Side-chain replacements in a nanobody designed against a clostridial LytTR protein

The target was a LytTR family DNA-binding domain-containing protein from Clostridium, and the sequence used may represent a single domain of it. The site spanned helices, strands and loops, mixing hydrophobic side chains with polar and charged groups.

Target sequence: MEKIPAKLDERILLFDPIEIDYIESQQGVNNLNIRGDKFPCTISLTDLEERLKYFGFFRCHRSYLVNLQRVKEVITWTRNSYTLSLDDKVKSSIPLSKRRLEELKDILNL

Starting nanobody (VHH) sequence: QVQLVESGGGLVQAGGSLRLSCAASGSVSKHSITGWYRQAPGKQRELVATIYRNGKAGYADSVKGRFTISRDNAKNTVYLQMNSLKPEDTAVYYCRHVQLIGDSLRAYWGQGTQVTVSS

Here is the predicted structure of the unmutated complex.
Amino acid sequence: MEKIPAKLDERILLFDPIEIDYIESQQGVNNLNIRGDKFPCTISLTDLEERLKYFGFFRCHRSYLVNLQRVKEVITWTRNSYTLSLDDKVKSSIPLSKRRLEELKDILNL
Amino acid sequence: QVQLVESGGGLVQAGGSLRLSCAASGSVSKHSITGWYRQAPGKQRELVATIYRNGKAGYADSVKGRFTISRDNAKNTVYLQMNSLKPEDTAVYYCRHVQLIGDSLRAYWGQGTQVTVSS
């Protein structure tokens, strides 16, 4: 299994995909979110999406890649506004766009 | 509303094979992804294999080439064929089923089945 590299100070840590709750792109930095801690990763969100596609990761928003195995439920705010509630340690709340929800329906229907 | 029942675990000698089953019942959706996880004593639960409804599958490097995940959509059952078993494969194996009904995404775990590989 190819581990995902991320930085901690001057060290490179290697994480198994199952350890990652979600990945967030913020101001050009992709952070692996693991049990409430953030670890910067230099791999693009698009490349991470490809590497993690068979580990149940889903591009739920242009800036987010989520581990579906951590999803507890979807919360609907309006017809077009959703969040994903995770059952990770810190109970994260991740944005989900309507377009991406529709893509998820198609992907899971395969 | 979904119940998952794992079966097929047991004691086997190194080099042997086992086939695990994960049968889903209740309000099972065709919009789903299923994975097999394992947890050895004192270790965190790790993803071993995952499968989409269309049969596309992914594997952890530690089991690639030895384990095969498959599914029977008519029976709502996912299988894990484990060949060339090693003592380090000893663990409780869990299936996890994540499904979408309408806009509602829900996740379920089975209770697990023990696999013990003796040297």

All structures and binding effects were predictions drawn from modelled interfaces, and none was measured. Residues were numbered sequentially along each chain, without an antibody numbering scheme. Each replacement was made in the best nanobody so far, called the working design, and compared with it.

The first variant, I33V, shortened a CDR1 isoleucine that rested against target Leu108. The interaction was predicted to suffer, and Ile33 was retained. The variant could not be placed reliably on the target, although removing a methyl group may have loosened a close hydrophobic fit.

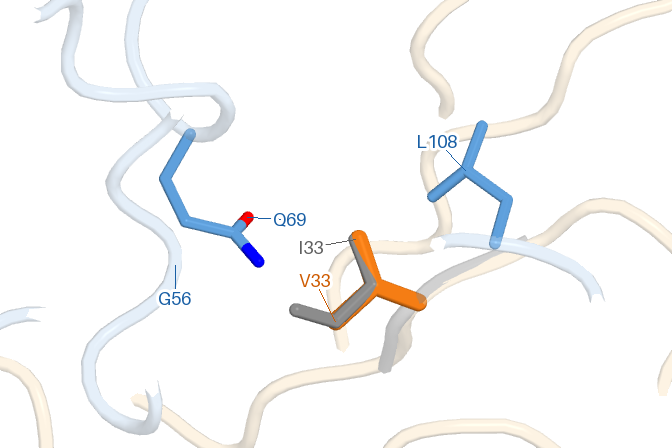
I33V near target Gly56, Gln69 and Leu108, with the old side chain in gray, the new one in orange and target residues in blue. Only one of the repeated predictions is pictured each time, with dashes for its possible hydrogen bonds; the text goes by what most predictions agree on, which may be fewer bonds.

In CDR3, L105H replaced a leucine that lay against target Val71, Val74 and Leu104. This made for a worse predicted binder and was dropped. The histidine's contacts were uncertain, but a polar ring was probably a poor partner for these aliphatic side chains.

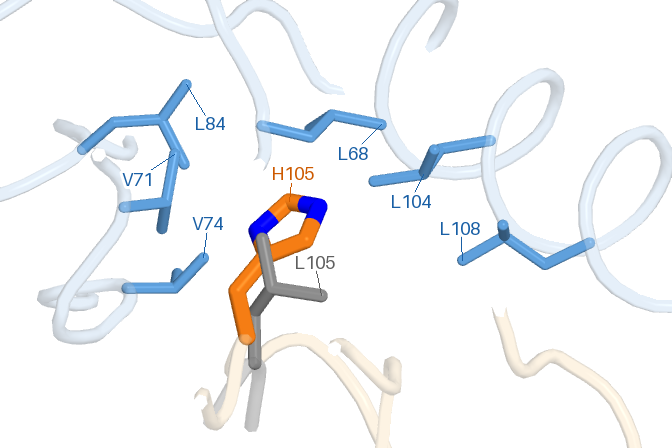
L105H laid onto the working design's pose, with target Val71, Val74 and Leu104.

R53I exchanged a CDR2 arginine that only grazed target Leu108, Asn109 and Leu110. Taken on its own, it appeared to disfavor modelled binding, so Arg53 stayed. No dependable arrangement emerged, and the arginine's faint contacts did not explain the loss.

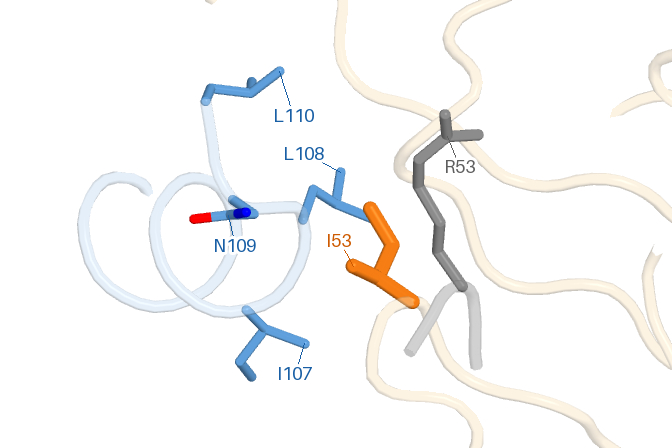
R53I beside target Leu108, Asn109 and Leu110.

L105K put lysine in place of the CDR3 leucine facing target Val71, Val74 and Leu104. The model indicated a weaker interface, and the variant was set aside. Its geometry remained unresolved, though burying a charge against this nonpolar patch would be expected to carry a cost in lost hydration.

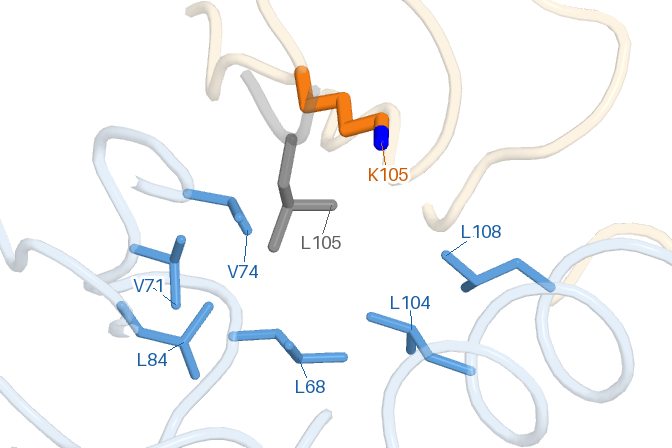
L105K laid onto the working design's pose, with target Val71, Val74 and Leu104.

G35Y added an aromatic side chain at a CDR1 glycine in marginal contact with target Gln69. The predicted interaction suffered, and the glycine was kept. The model did not settle on a complex, possibly because there was too little room for the ring.

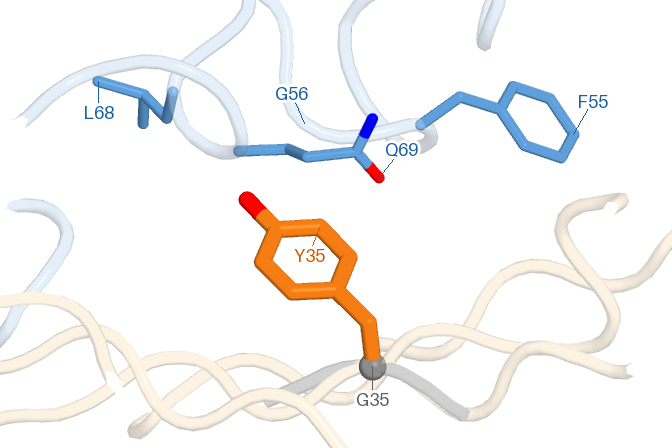
G35Y near target Phe55, Gly56, Leu68 and Gln69.

A107D introduced an acid at a CDR3 alanine that lightly brushed target Val71 and Lys72. The result was a worse computed binder, which was discarded. New contacts could not be assigned. Any attraction to the target lysine was apparently insufficient, perhaps because aspartate fitted poorly in the alanine's place.

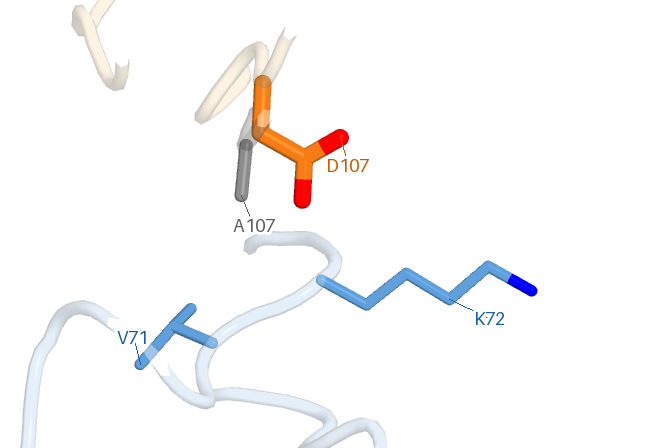
A107D beside target Val71 and Lys72.

I33K substituted lysine for the CDR1 isoleucine lying on target Leu108. In the prediction it appeared to disfavor binding, and it was not adopted. The binding mode was unclear, but a flexible, charged chain was plausibly a poor substitute for a branched hydrocarbon beside a leucine.

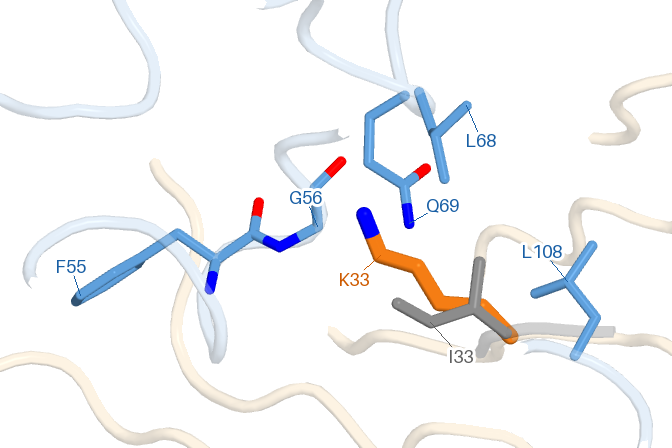
I33K laid onto the working design's pose, with target Gly56, Leu68 and Leu108.

G35S placed a small polar side chain where the nanobody's glycine skimmed target Gln69. According to the model this weakened the interface, and Gly35 remained. No trustworthy placement was obtained. Since serine and tyrosine had both lost ground, the position may have needed the minimal size or backbone freedom of glycine.

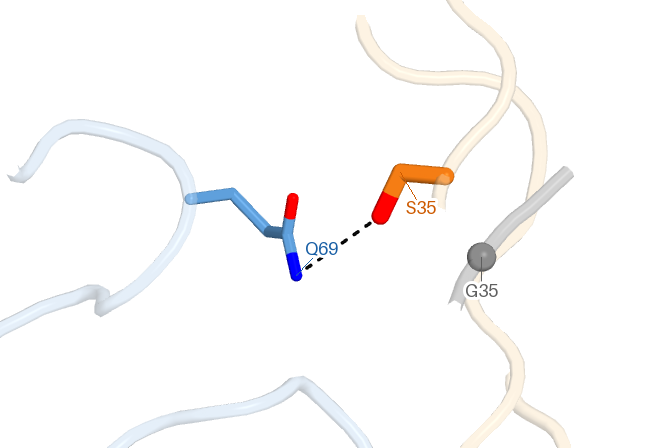
G35S beside target Gln69.

R96N replaced a CDR3 arginine that hydrogen-bonded to the backbone of target Gln69 and formed a salt bridge with target Asp87. The interaction was computed to suffer, and the replacement was rejected. Asparagine's contacts were undetermined, but it presumably lacked the reach and charge to serve both partners.

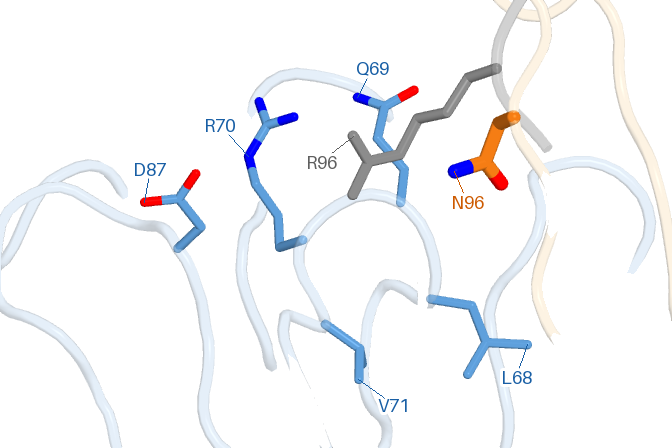
R96N near target Gln69, Val71 and Asp87.

L105Y brought tyrosine to the CDR3 position covering target Val71, Val74 and Leu104. It made for a poorer predicted binder, leaving the starting sequence as the working design. The complex was again ill defined. A larger, flat ring bearing a hydroxyl probably matched this patch less well than leucine did.

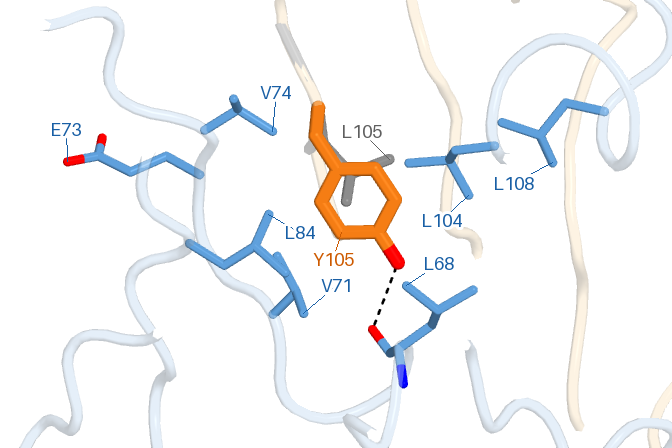
L105Y among target Val71, Val74, Leu84 and Leu104.

Y59W enlarged a CDR2 tyrosine that made only glancing contact with target Phe55. Taken on its own, it appeared to favor modelled binding, and the variant became the working design. Trp59 itself merely brushed target Asp16, Ile18 and Phe55, but nanobody Thr50 now rested on target Phe55, and nanobody Asp61 on target Lys3. The benefit may therefore have been indirect, arising from a closer seating of the surrounding surface.

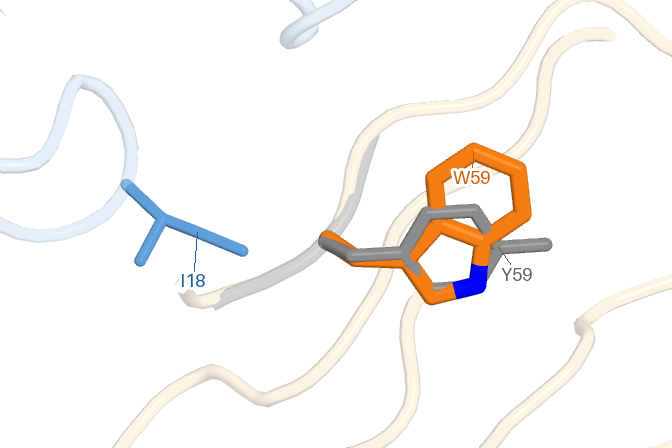
Y59W near target Ile18, with the previous nanobody laid onto the new pose.

In this background, R96Y replaced the arginine that now hydrogen-bonded to the backbones of target Gln69 and Val71 while pairing with Asp87. The model indicated a much weaker interface, and Arg96 was retained. The variant had no reliable placement. Like asparagine, tyrosine probably could not stand in for a charged group that donated several hydrogen bonds at once.

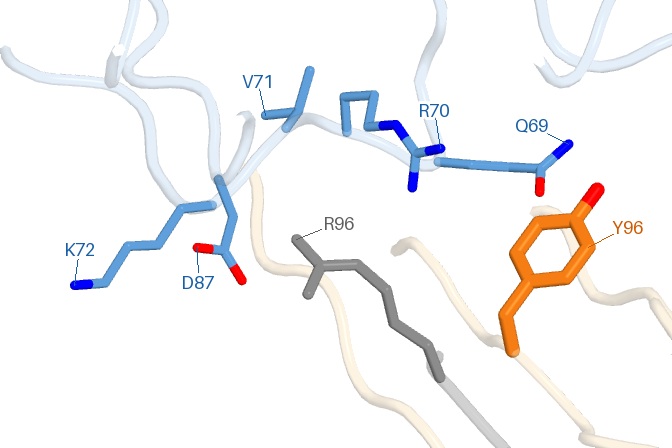
R96Y near target Gln69, Val71 and Asp87.

L105Q exchanged the CDR3 leucine on target Val71, Val74 and Leu104 for glutamine. The predicted interaction suffered severely, and the leucine stayed. Although the new contacts were unknown, the loss with a polar residue of roughly similar size suggested that hydrophobic character mattered here.

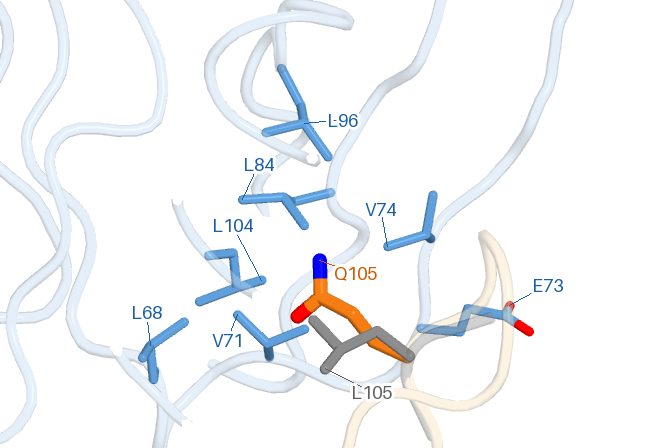
L105Q laid onto the working design's pose, with target Val71, Val74 and Leu104.

A107G removed the methyl group of the CDR3 alanine, which by now lay against target Lys72 and shared a backbone hydrogen bond with it. This made for a far worse computed binder and was abandoned. No well-defined complex resulted. Glycine could in principle form the same bond, so the likelier costs were lost packing and a more flexible backbone.

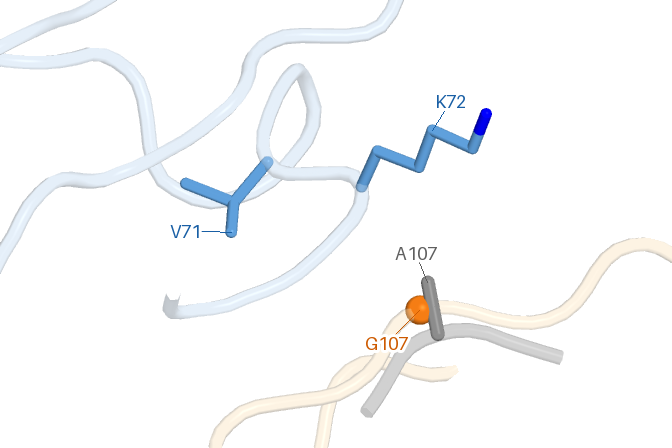
A107G beside target Val71 and Lys72.

D103A truncated a CDR3 aspartate that touched target Leu101 and formed a salt bridge with target Lys105. By itself it appeared to disfavor predicted binding, so Asp103 was kept. The alanine lost the salt bridge and scarcely reached Leu101. Nanobody Ala107 also lost its hydrogen bond and packing with target Lys72, and nanobody Asp61 parted from target Lys3, suggesting that the charge pair had helped to position more than its immediate surroundings.

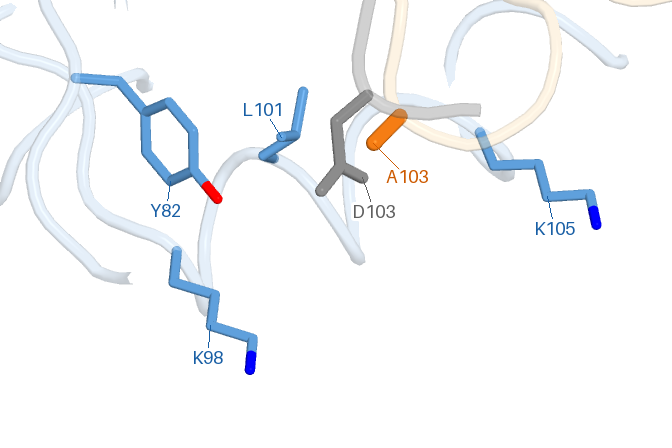
D103A near target Tyr82, Leu101 and Lys105.

I33F enlarged the CDR1 isoleucine, which lay on target Leu108 and now also bonded through its backbone to target Gln69. The model indicated a greatly weakened interface, and the variant was dropped. The ring could not be located with confidence. With valine, lysine and phenylalanine all disfavored, the position seemed to require a particular shape as well as hydrophobicity.

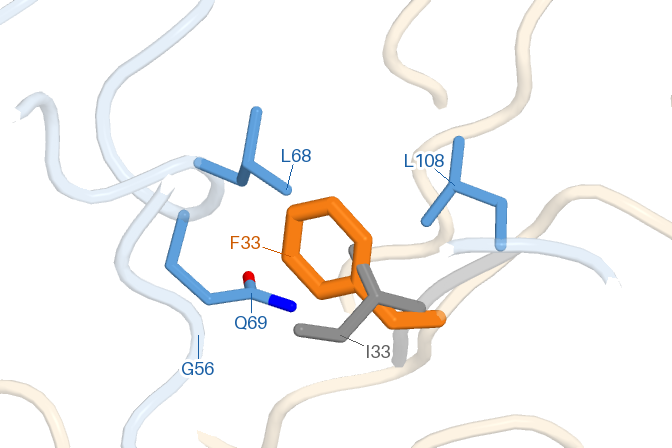
I33F laid onto the working design's pose, with target Gly56, Leu68, Gln69 and Leu108.

T34M changed the adjacent CDR1 threonine, which had only slight contact with target Gln69. The interaction was predicted to benefit, and Met34 joined Trp59 in the working design. The backbone of Met34 hydrogen-bonded to target Gln69, and nanobody Thr50 gained contact with the same residue. Because the new bond came from the main chain, methionine may have acted by adjusting the local conformation.

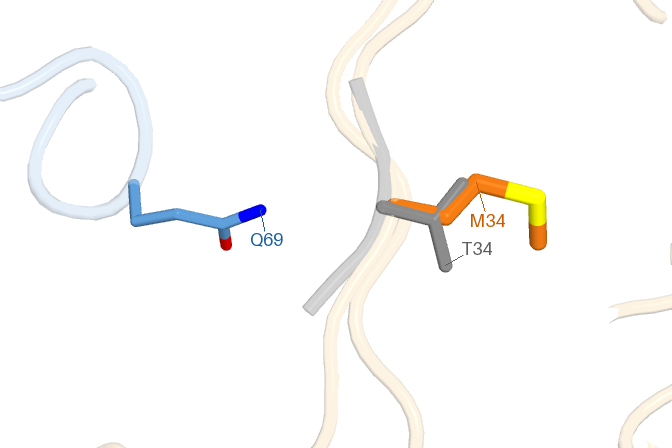
T34M beside target Gln69.

Y52W replaced a CDR2 tyrosine that hydrogen-bonded to the backbones of target Lys53 and Gly56 and lay against both residues, as well as target Tyr54 and Ile107. It made for a better predicted binder and was carried forward. Trp52 kept only the Lys53 hydrogen bond and nestled against target Gly56, Leu68, Ile107 and Leu108. Nanobody His31 and Arg53 gained hydrogen bonds to the backbones of target Leu108 and Asn109, respectively, and nanobody Leu100 gained contact with Leu108 as Ile33 lost it. The larger indole probably covered this hydrophobic surface more fully while still donating a hydrogen bond.

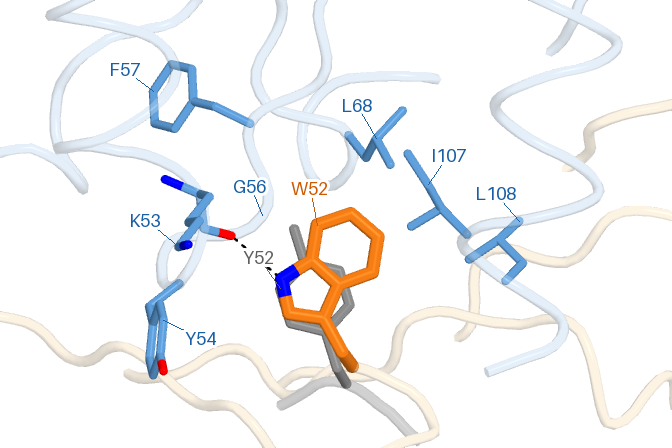
Y52W among target Lys53, Gly56, Leu68, Ile107 and Leu108.

A57I enlarged a CDR2 alanine that only just reached target Tyr54. Taken alone, it appeared to disfavor modelled binding strongly, and Ala57 was retained. No credible arrangement was found, and the alanine's slight contact did not account for so large a loss, although a branched side chain might have crowded the loop.

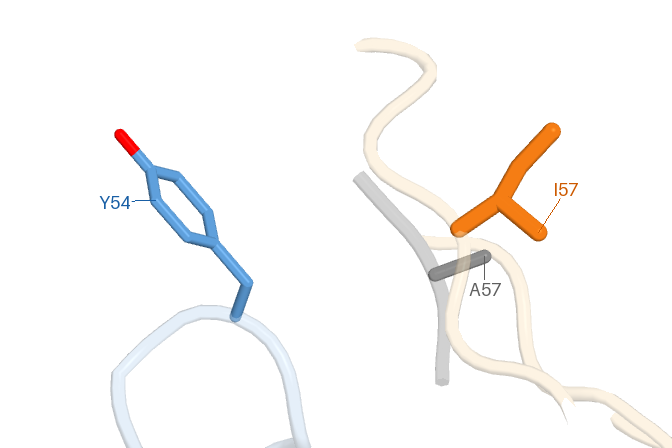
A57I beside target Tyr54.

The best design overall combined Y59W, T34M and Y52W and was predicted to bind far better than the starting nanobody.

Final sequence: QVQLVESGGGLVQAGGSLRLSCAASGSVSKHSIMGWYRQAPGKQRELVATIWRNGKAGWADSVKGRFTISRDNAKNTVYLQMNSLKPEDTAVYYCRHVQLIGDSLRAYWGQGTQVTVSS

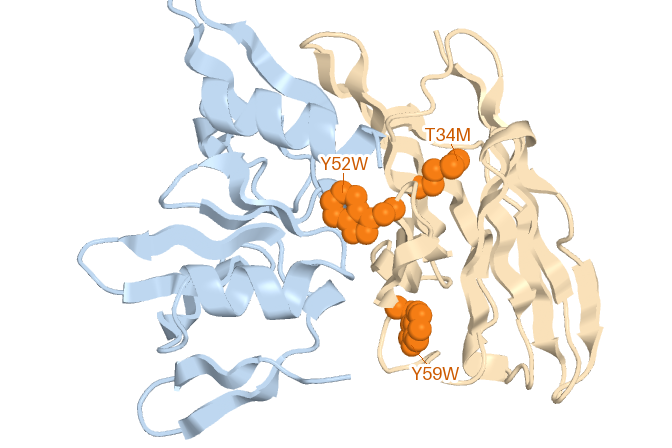
The final complex, with the target in pale blue, the nanobody in pale orange and the side chains introduced by T34M, Y52W and Y59W as orange spheres.

Taken together, the predictions favored a binder with closely fitted hydrophobic side chains supported by specific charge pairs. In CDR3 this meant Leu105 against target Val71 and Val74, Arg96 linking target Asp87 with the backbones of Gln69 and Val71, Asp103 opposite target Lys105, and a small Ala107 alongside target Lys72. In CDR2 they favored tryptophan at position 52, reaching target Leu68, Ile107 and Leu108, and arginine over isoleucine at position 53, by the target's C terminus. In CDR1 they preferred Ile33, which finally lay against target Gly56 and Leu68. Nanobody Met34 and Trp59 also helped, apparently through backbone and neighboring contacts.

The changes to avoid in the nanobody, according to the same predictions, were polar or charged residues at position 105, removal of the charges at 96 and 103, and smaller, larger or charged substitutes for Ile33. Sparse contact did not imply room for a larger side chain, since every enlargement tried at Gly35, Ala57 and Ala107 lowered predicted binding, as did trimming Ala107 to glycine.